# Changing an antibody Fv against a bacterial methyltransferase

The surface covered by this antibody Fv spanned helices and loops of a bacterial methyltransferase, mixing arginines with tyrosines and glutamines. All structures and binding changes described here were predictions of a computational model, not observations.

Target: MPSTYEKIYAVVKKIPYGRVATYGQVAGLAGIPRQARQVGYALNHLTDNDIPWHRVINARGEISGRSNPDYARLQRILLEEEGITFSPDGRTSLTRFLWKP

Starting Fv: VH: EVKLEESGGGLVQPGGSMKLSCVASGFTGDFFEINWVRQSPEKGLEWVAEISFSGPPAVTYYAESVKGRFTISSDKSKRSVYLQMNNLRAEDTGIYFCSLSDWKGDYWGQGTLVTVSS VL: QAVVTQESALTTSPGETVTLTCRSSTGAVTDDNYPNWVQEKPDHLFTGLIGGTSNRAPGVPARFSGSLIGDKAALTITGAQTDDEAIYFCALLLGSSWVFGGGTKLTVL

Predicted starting complex, target first:
């Protein structure tokens, strides 16, 4: 049986280039909709650079800003390189960019 | 700093009703769970109900002992979660705590006492 | 009715390592039960320590660690301090319900 983190990483790996997913969407697709905070733990604990952690954002279309500021800046750079745009208030359009599996 | 404050407890007769409130301040997260947990000398800590904010709509869960009698709800404009308790029984007596859990912490209030006594 | 069982009391000394355990009547405890650990100090002061097996909450001292050991969830305090004297509860998600253990009273002498 895959661990909770393995289930989460398997979902995050499927988020396409140029798309984003929310923490709640990842939790639902991983079969743990009640445990969305586990997605936050898993991505904060991540040691494997193969996993596109940067494609996970909050339900307001924002990069979660509670961790190391350098990490949030890197995430924004990576998303912008993929063509994802942010408004001056730091939000992206979920209408345009949300992954629709 | 996240702070939770419960209110609304008191003395009530069996079969009566009561509404508890939990007010959160200092919290800025967008995916979290709020739980009601009660403590009594006879049973220790006992989970009562959960409201989960992982995406719209919020989803609720209840302990079997309270299903059909208790309703958890929220009011975002007041930063509040409520526990409506109906048809109260002696075994519902206890100190009721709310807790808020996200990936950055697990915060508890000070509790509010509910006494169900004839 | 599922029961979560903890040691009722443990005694340790400052500087020692102590492990508290959390067992389920329904079977082995796994990550899918999301073991949570909470500390209670006098006057009902609750502090969350672990938010799912090994996920230590920010600000919780590093001497607290969570794990799975055999069929149980475990909270290990490495280098116990006198102010760690408290009651420690675990909670497991069993089916759709959170179930708390009876709590372990930890004495540090």

Binder residues are marked HC (heavy chain) or LC (light chain), and unmarked residues belong to the target. Numbering is sequential along each chain.

## HC T to N at position 28, D to N at position 30; LC Y to I at position 34

HC T28 grazed R60, HC D30 contacted N58, A59 and R60, and LC Y34 rested against Q35 and Q38. This mutant ranked far lower than the starting Fv, which remained the current lead. No reliable pose emerged to explain why.

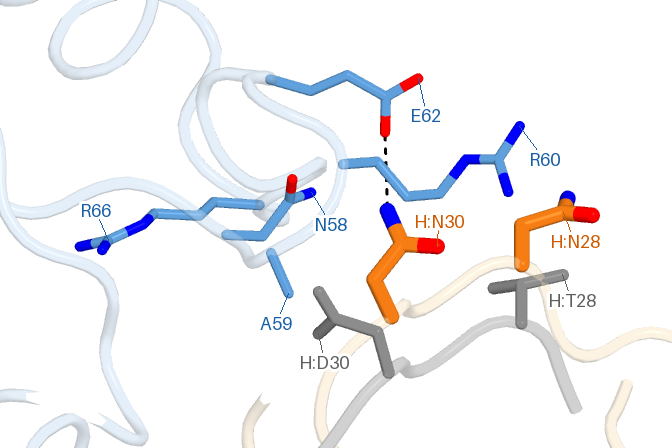
HC positions 28 (T to N) and 30 (D to N) near N58 and R60, with old side chains gray, new ones orange and target residues blue. The close-ups each come from a single predicted structure, whose polar contacts are dashed; the description keeps to bonds found in a majority of the models.

## HC P to D at position 57, K to E at position 104; LC Y to F at position 34

Only LC Y34 had steady partners, Q35 and Q38. The calculation favored the mutant, making it the current lead. HC E104 formed a salt bridge with R66, LC F34 added T4 and I32, and HC D57 remained unengaged. Charge matching and nonpolar packing may both have helped.

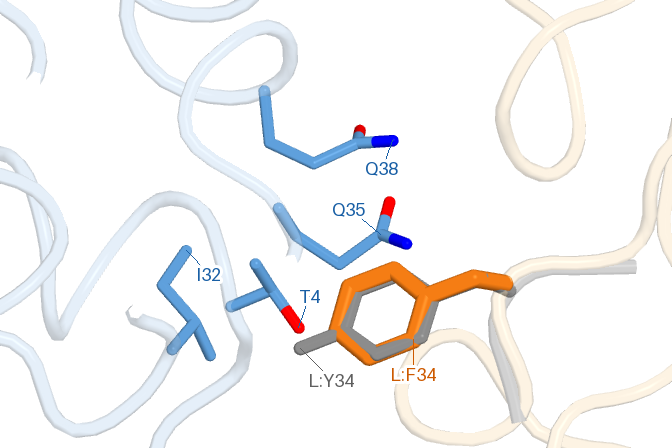
LC Y to F at position 34, with T4, I32, Q35 and Q38.

## HC W to L at position 103

The tryptophan lay across R37, G40, Y41, N44 and R66. Predicted affinity was higher with leucine, which was kept. It met Y23 and G40, while HC F32 replaced HC F31 against Y23 and A36. The smaller side chain probably let neighboring loops settle differently.

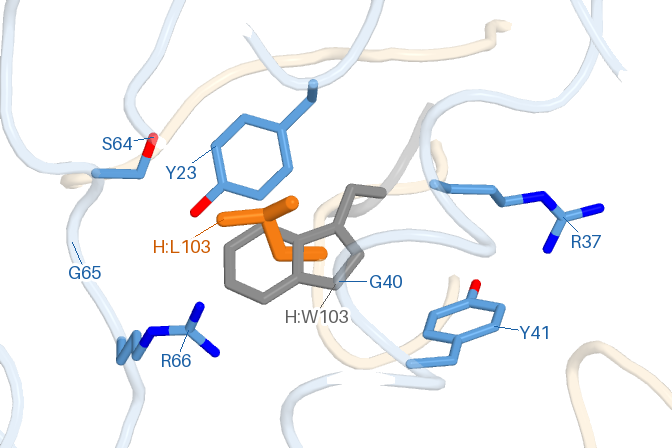
HC W to L at position 103, with Y23, R37 and G40.

## HC E to Q at position 33, I to V at position 34, A to P at position 58

HC E33 hydrogen-bonded to Q35 and salt-bridged R37; the others lacked steady contacts. The mutant was inferior by the score and dropped. HC Q33 only brushed R34 and R37, suggesting that neutralizing the charge was costly.

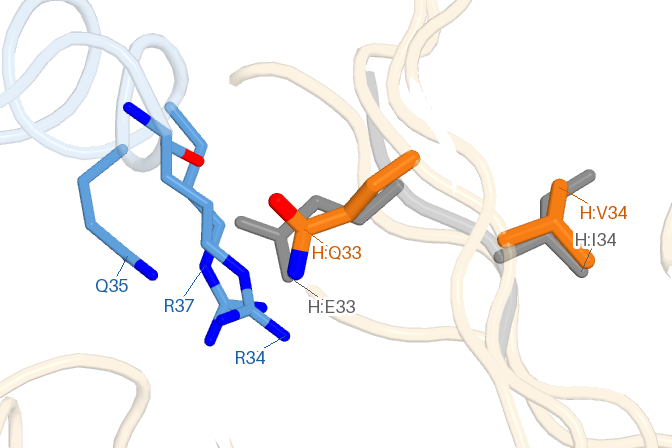
HC positions 33 (E to Q) and 34 (I to V), with R34, Q35 and R37.

## HC E to Y at position 50; LC F to T at position 34, G to T at position 52

HC E50 salt-bridged R34, LC F34 met I32, Q35 and Q38, and LC G52 skimmed Y5, Q38 and Y41. Strongly disfavored by the calculation, the mutant was discarded. It could not be placed reliably, perhaps because both an acid and a packing ring were gone.

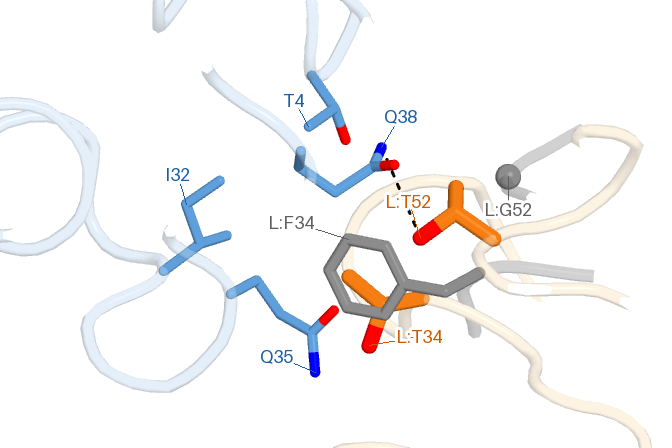
LC positions 34 (F to T) and 52 (G to T), with I32, Q35 and Q38.

## HC E to K at position 104; LC F to D at position 34, S to D at position 96

HC E104 contacted R66 and S67, LC F34 covered I32, Q35 and Q38, and the LC S96 backbone hydrogen-bonded to R34. The mutant ranked lower and was set aside. The pose shifted, HC K104 merely grazed G65, and LC D34 lost I32, although LC D96 kept the backbone bond. Lysine plausibly suited the positive neighborhood of R66 poorly.

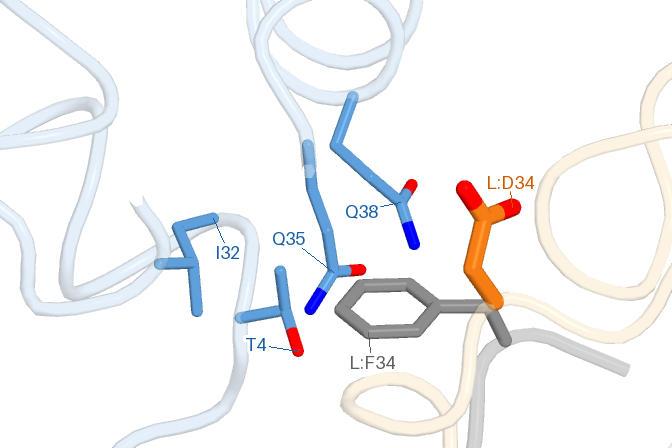
LC F to D at position 34, with I32, Q35 and Q38.

## HC G to Y at position 105

The glycine lightly touched Y41. Tyrosine was predicted to destabilize the complex and was not kept. It only brushed R37, while HC D30, HC E33 and HC L103 lost contacts. The ring apparently disturbed its neighbors without finding a partner.

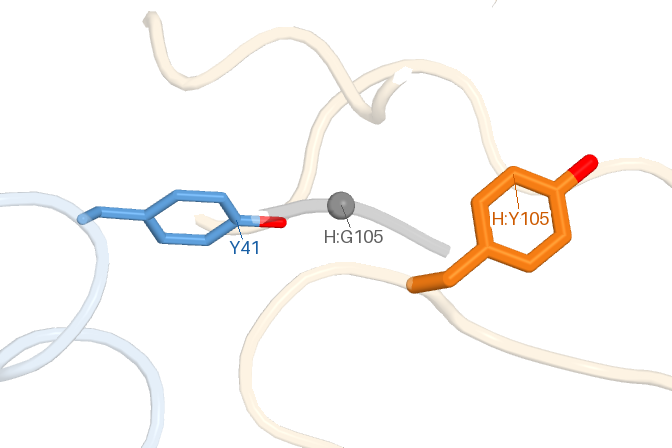
HC G to Y at position 105, with Y41.

## HC S to D at position 52, P to V at position 56, G to R at position 105

HC S52 grazed R34, HC G105 grazed Y41, and HC P56 had no steady partner. This mutant ranked far higher and became the current lead. HC D52 and HC V56 scarcely met the target, but backbone hydrogen bonds joined HC R105 to R37 and HC S54 to T22 and G24. HC E33 lost its R37 salt bridge, so that pairing was dispensable here. Better backbone placement seemed the likely gain, though no single change could be credited.

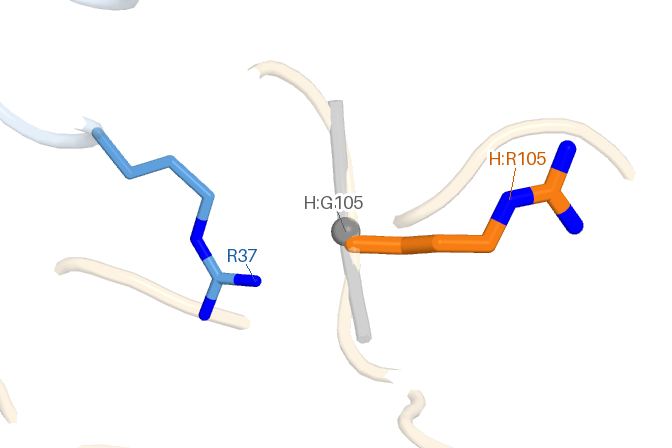
HC G to R at position 105 near R37, with the old binder laid onto the new pose.

## HC L to A at position 103, R to Y at position 105, D to S at position 106

HC L103 leaned on Y23, while R37 was held by the HC R105 backbone and a salt bridge from HC D106. Predicted affinity was much lower, so the current lead stood. All three replacements made only glancing contacts, suggesting a loosened hold on both Y23 and R37.

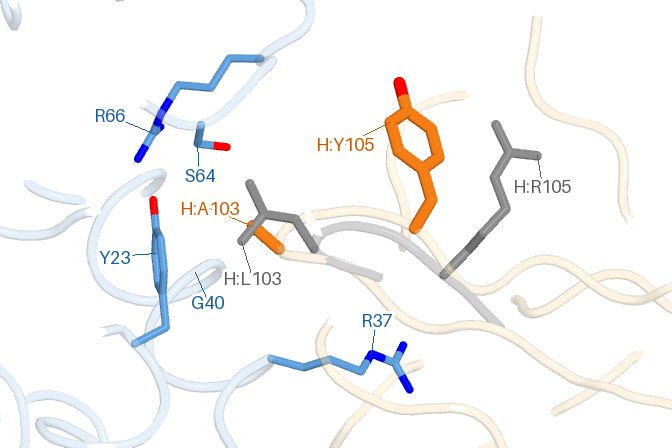
HC positions 103 (L to A) and 105 (R to Y), with Y23 and R37.

## HC L to A at position 103

Here only the leucine against Y23 was changed. The mutant was far inferior by the score and dropped. Alanine lost Y23, and the HC R105 bond to R37 disappeared. A methyl group was probably too short to brace the loop.

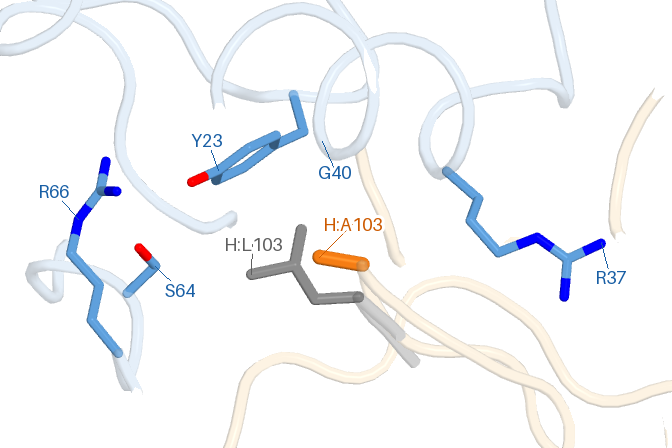
HC L to A at position 103, with Y23, R37 and G40.

## HC E to I at position 33, L to W at position 103; LC F to Y at position 34

HC E33 now only skimmed R34 through A36, HC L103 met Y23, and LC F34 lay against Q35, R37, Q38 and Y41. The calculation strongly disfavored this mutant, leaving the current lead unchanged. HC I33 remained peripheral, HC W103 traded Y23 for R37, G40 and N44, and LC Y34 traded R37 and Y41 for I32. The restored aromatics may have displaced nearby loops, since HC R105 and LC D31 lost backbone bonds.

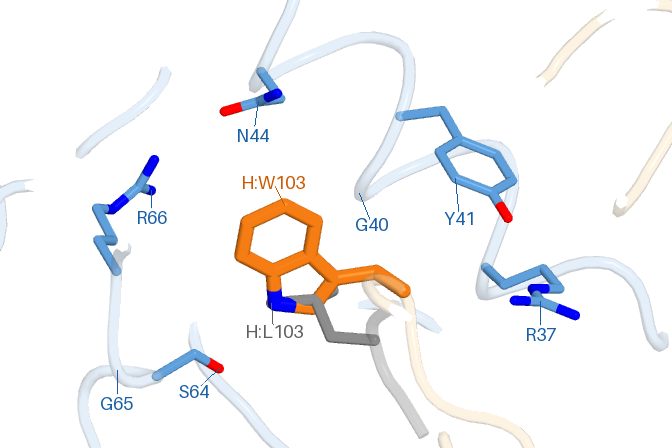
HC L to W at position 103, with R37, G40 and N44.

## LC F to K at position 34

The ring spanned Q35, R37, Q38 and Y41. Lysine was predicted to destabilize the complex greatly and was rejected. It retained only Q35, and LC D31 and LC D32 also lost contacts. A flexible cation beside R37 was presumably a poor substitute for a flat, neutral face.

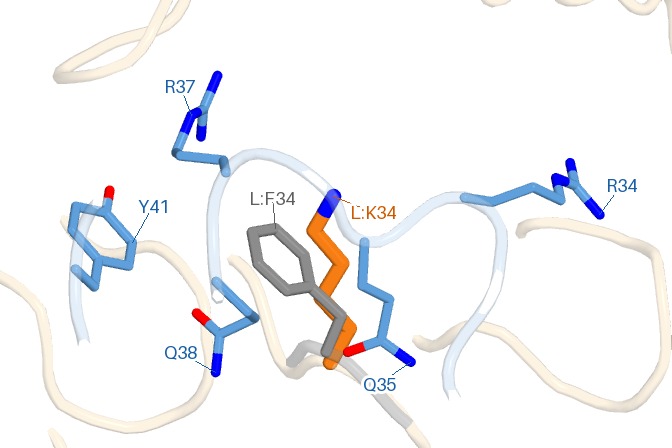
LC F to K at position 34, with Q35, R37, Q38 and Y41.

## HC G to R at position 29, R to Y at position 105; LC L to N at position 93

HC G29 brushed R60, the HC R105 backbone bonded to R37, and LC L93 pressed against R34 and Q35. The mutant ranked lower and was not carried forward. HC R29 reached E62 and HC Y105 preserved the backbone bond, but LC N93 hardly touched the target, and HC S101 lost its R37 hydrogen bond. Those losses may have outweighed the new contact.

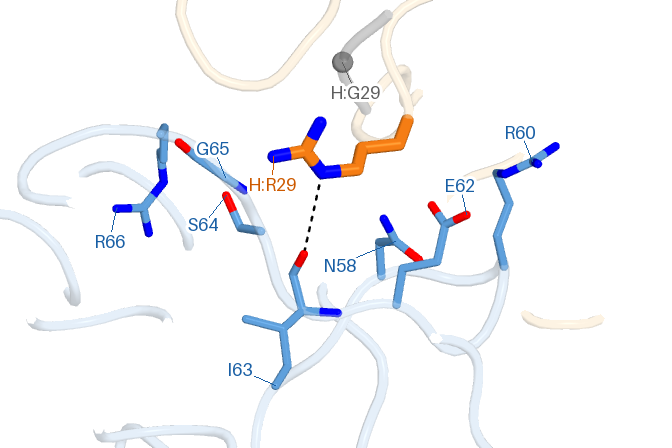
HC G to R at position 29, with R60 and E62.

## HC S to Q at position 101; LC F to S at position 34, N to Y at position 55

HC S101 hydrogen-bonded to R37, LC F34 covered Q35, R37, Q38 and Y41, and LC N55 met Y41. Predicted affinity was lower, and the current lead stayed. HC Q101 touched R37 without that bond, LC S34 kept only Q35, and LC Y55 still met Y41. Losing the ring and the bond probably both mattered.

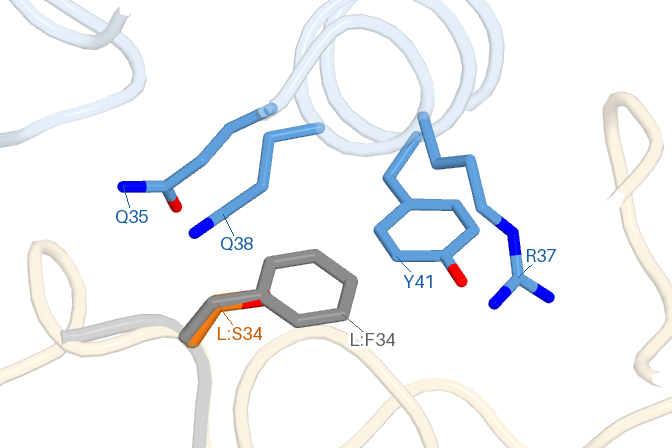
LC F to S at position 34, with Q35, R37, Q38 and Y41.

## HC G to L at position 55, E to K at position 104; LC L to W at position 93

HC G55 skimmed T22, G24 and A59, the HC E104 backbone bonded to Y41, and LC L93 met R34 and Q35. The mutant ranked far lower and was discarded. Without a dependable pose, crowding and charge repulsion remained only possible explanations.

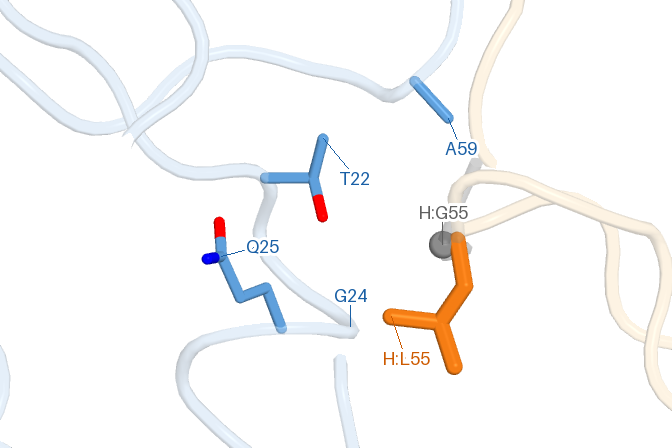
HC G to L at position 55 near T22, G24 and A59, with the mutant laid onto the earlier pose.

## The final design and what the predictions favored

The best design, ranked far higher than the start, combined HC D52, V56, D57, L103, E104 and R105 with LC F34, and its interface was confidently modelled.

Final Fv: VH: EVKLEESGGGLVQPGGSMKLSCVASGFTGDFFEINWVRQSPEKGLEWVAEIDFSGVDAVTYYAESVKGRFTISSDKSKRSVYLQMNNLRAEDTGIYFCSLSDLERDYWGQGTLVTVSS VL: QAVVTQESALTTSPGETVTLTCRSSTGAVTDDNFPNWVQEKPDHLFTGLIGGTSNRAPGVPARFSGSLIGDKAALTITGAQTDDEAIYFCALLLGSSWVFGGGTKLTVL

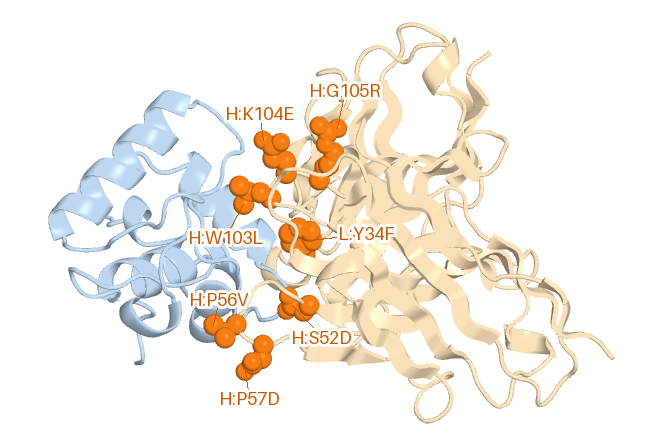
The final complex, with the target pale blue, the binder pale orange and changed side chains as orange spheres.

The predictions most clearly favored a medium-sized hydrophobic side chain at HC position 103, against Y23, and a nonpolar ring at LC position 34, against Q35, R37, Q38 and Y41. LC L93 and HC F32 supplied further packing.

The favored interface also matched acids to the target's positive charges: HC D30 to R60, HC E50 to R34, HC D106 to R37 and LC D32 to K7. Hydrogen bonds came from HC S101 and the backbones of HC S54 and HC R105.

Single changes argued against alanine or tryptophan at HC position 103, tyrosine at HC position 105 and lysine at LC position 34. Removing those paired acids, restoring lysine at HC position 104 or enlarging HC G55 also looked unfavorable, though each was tested only in combination.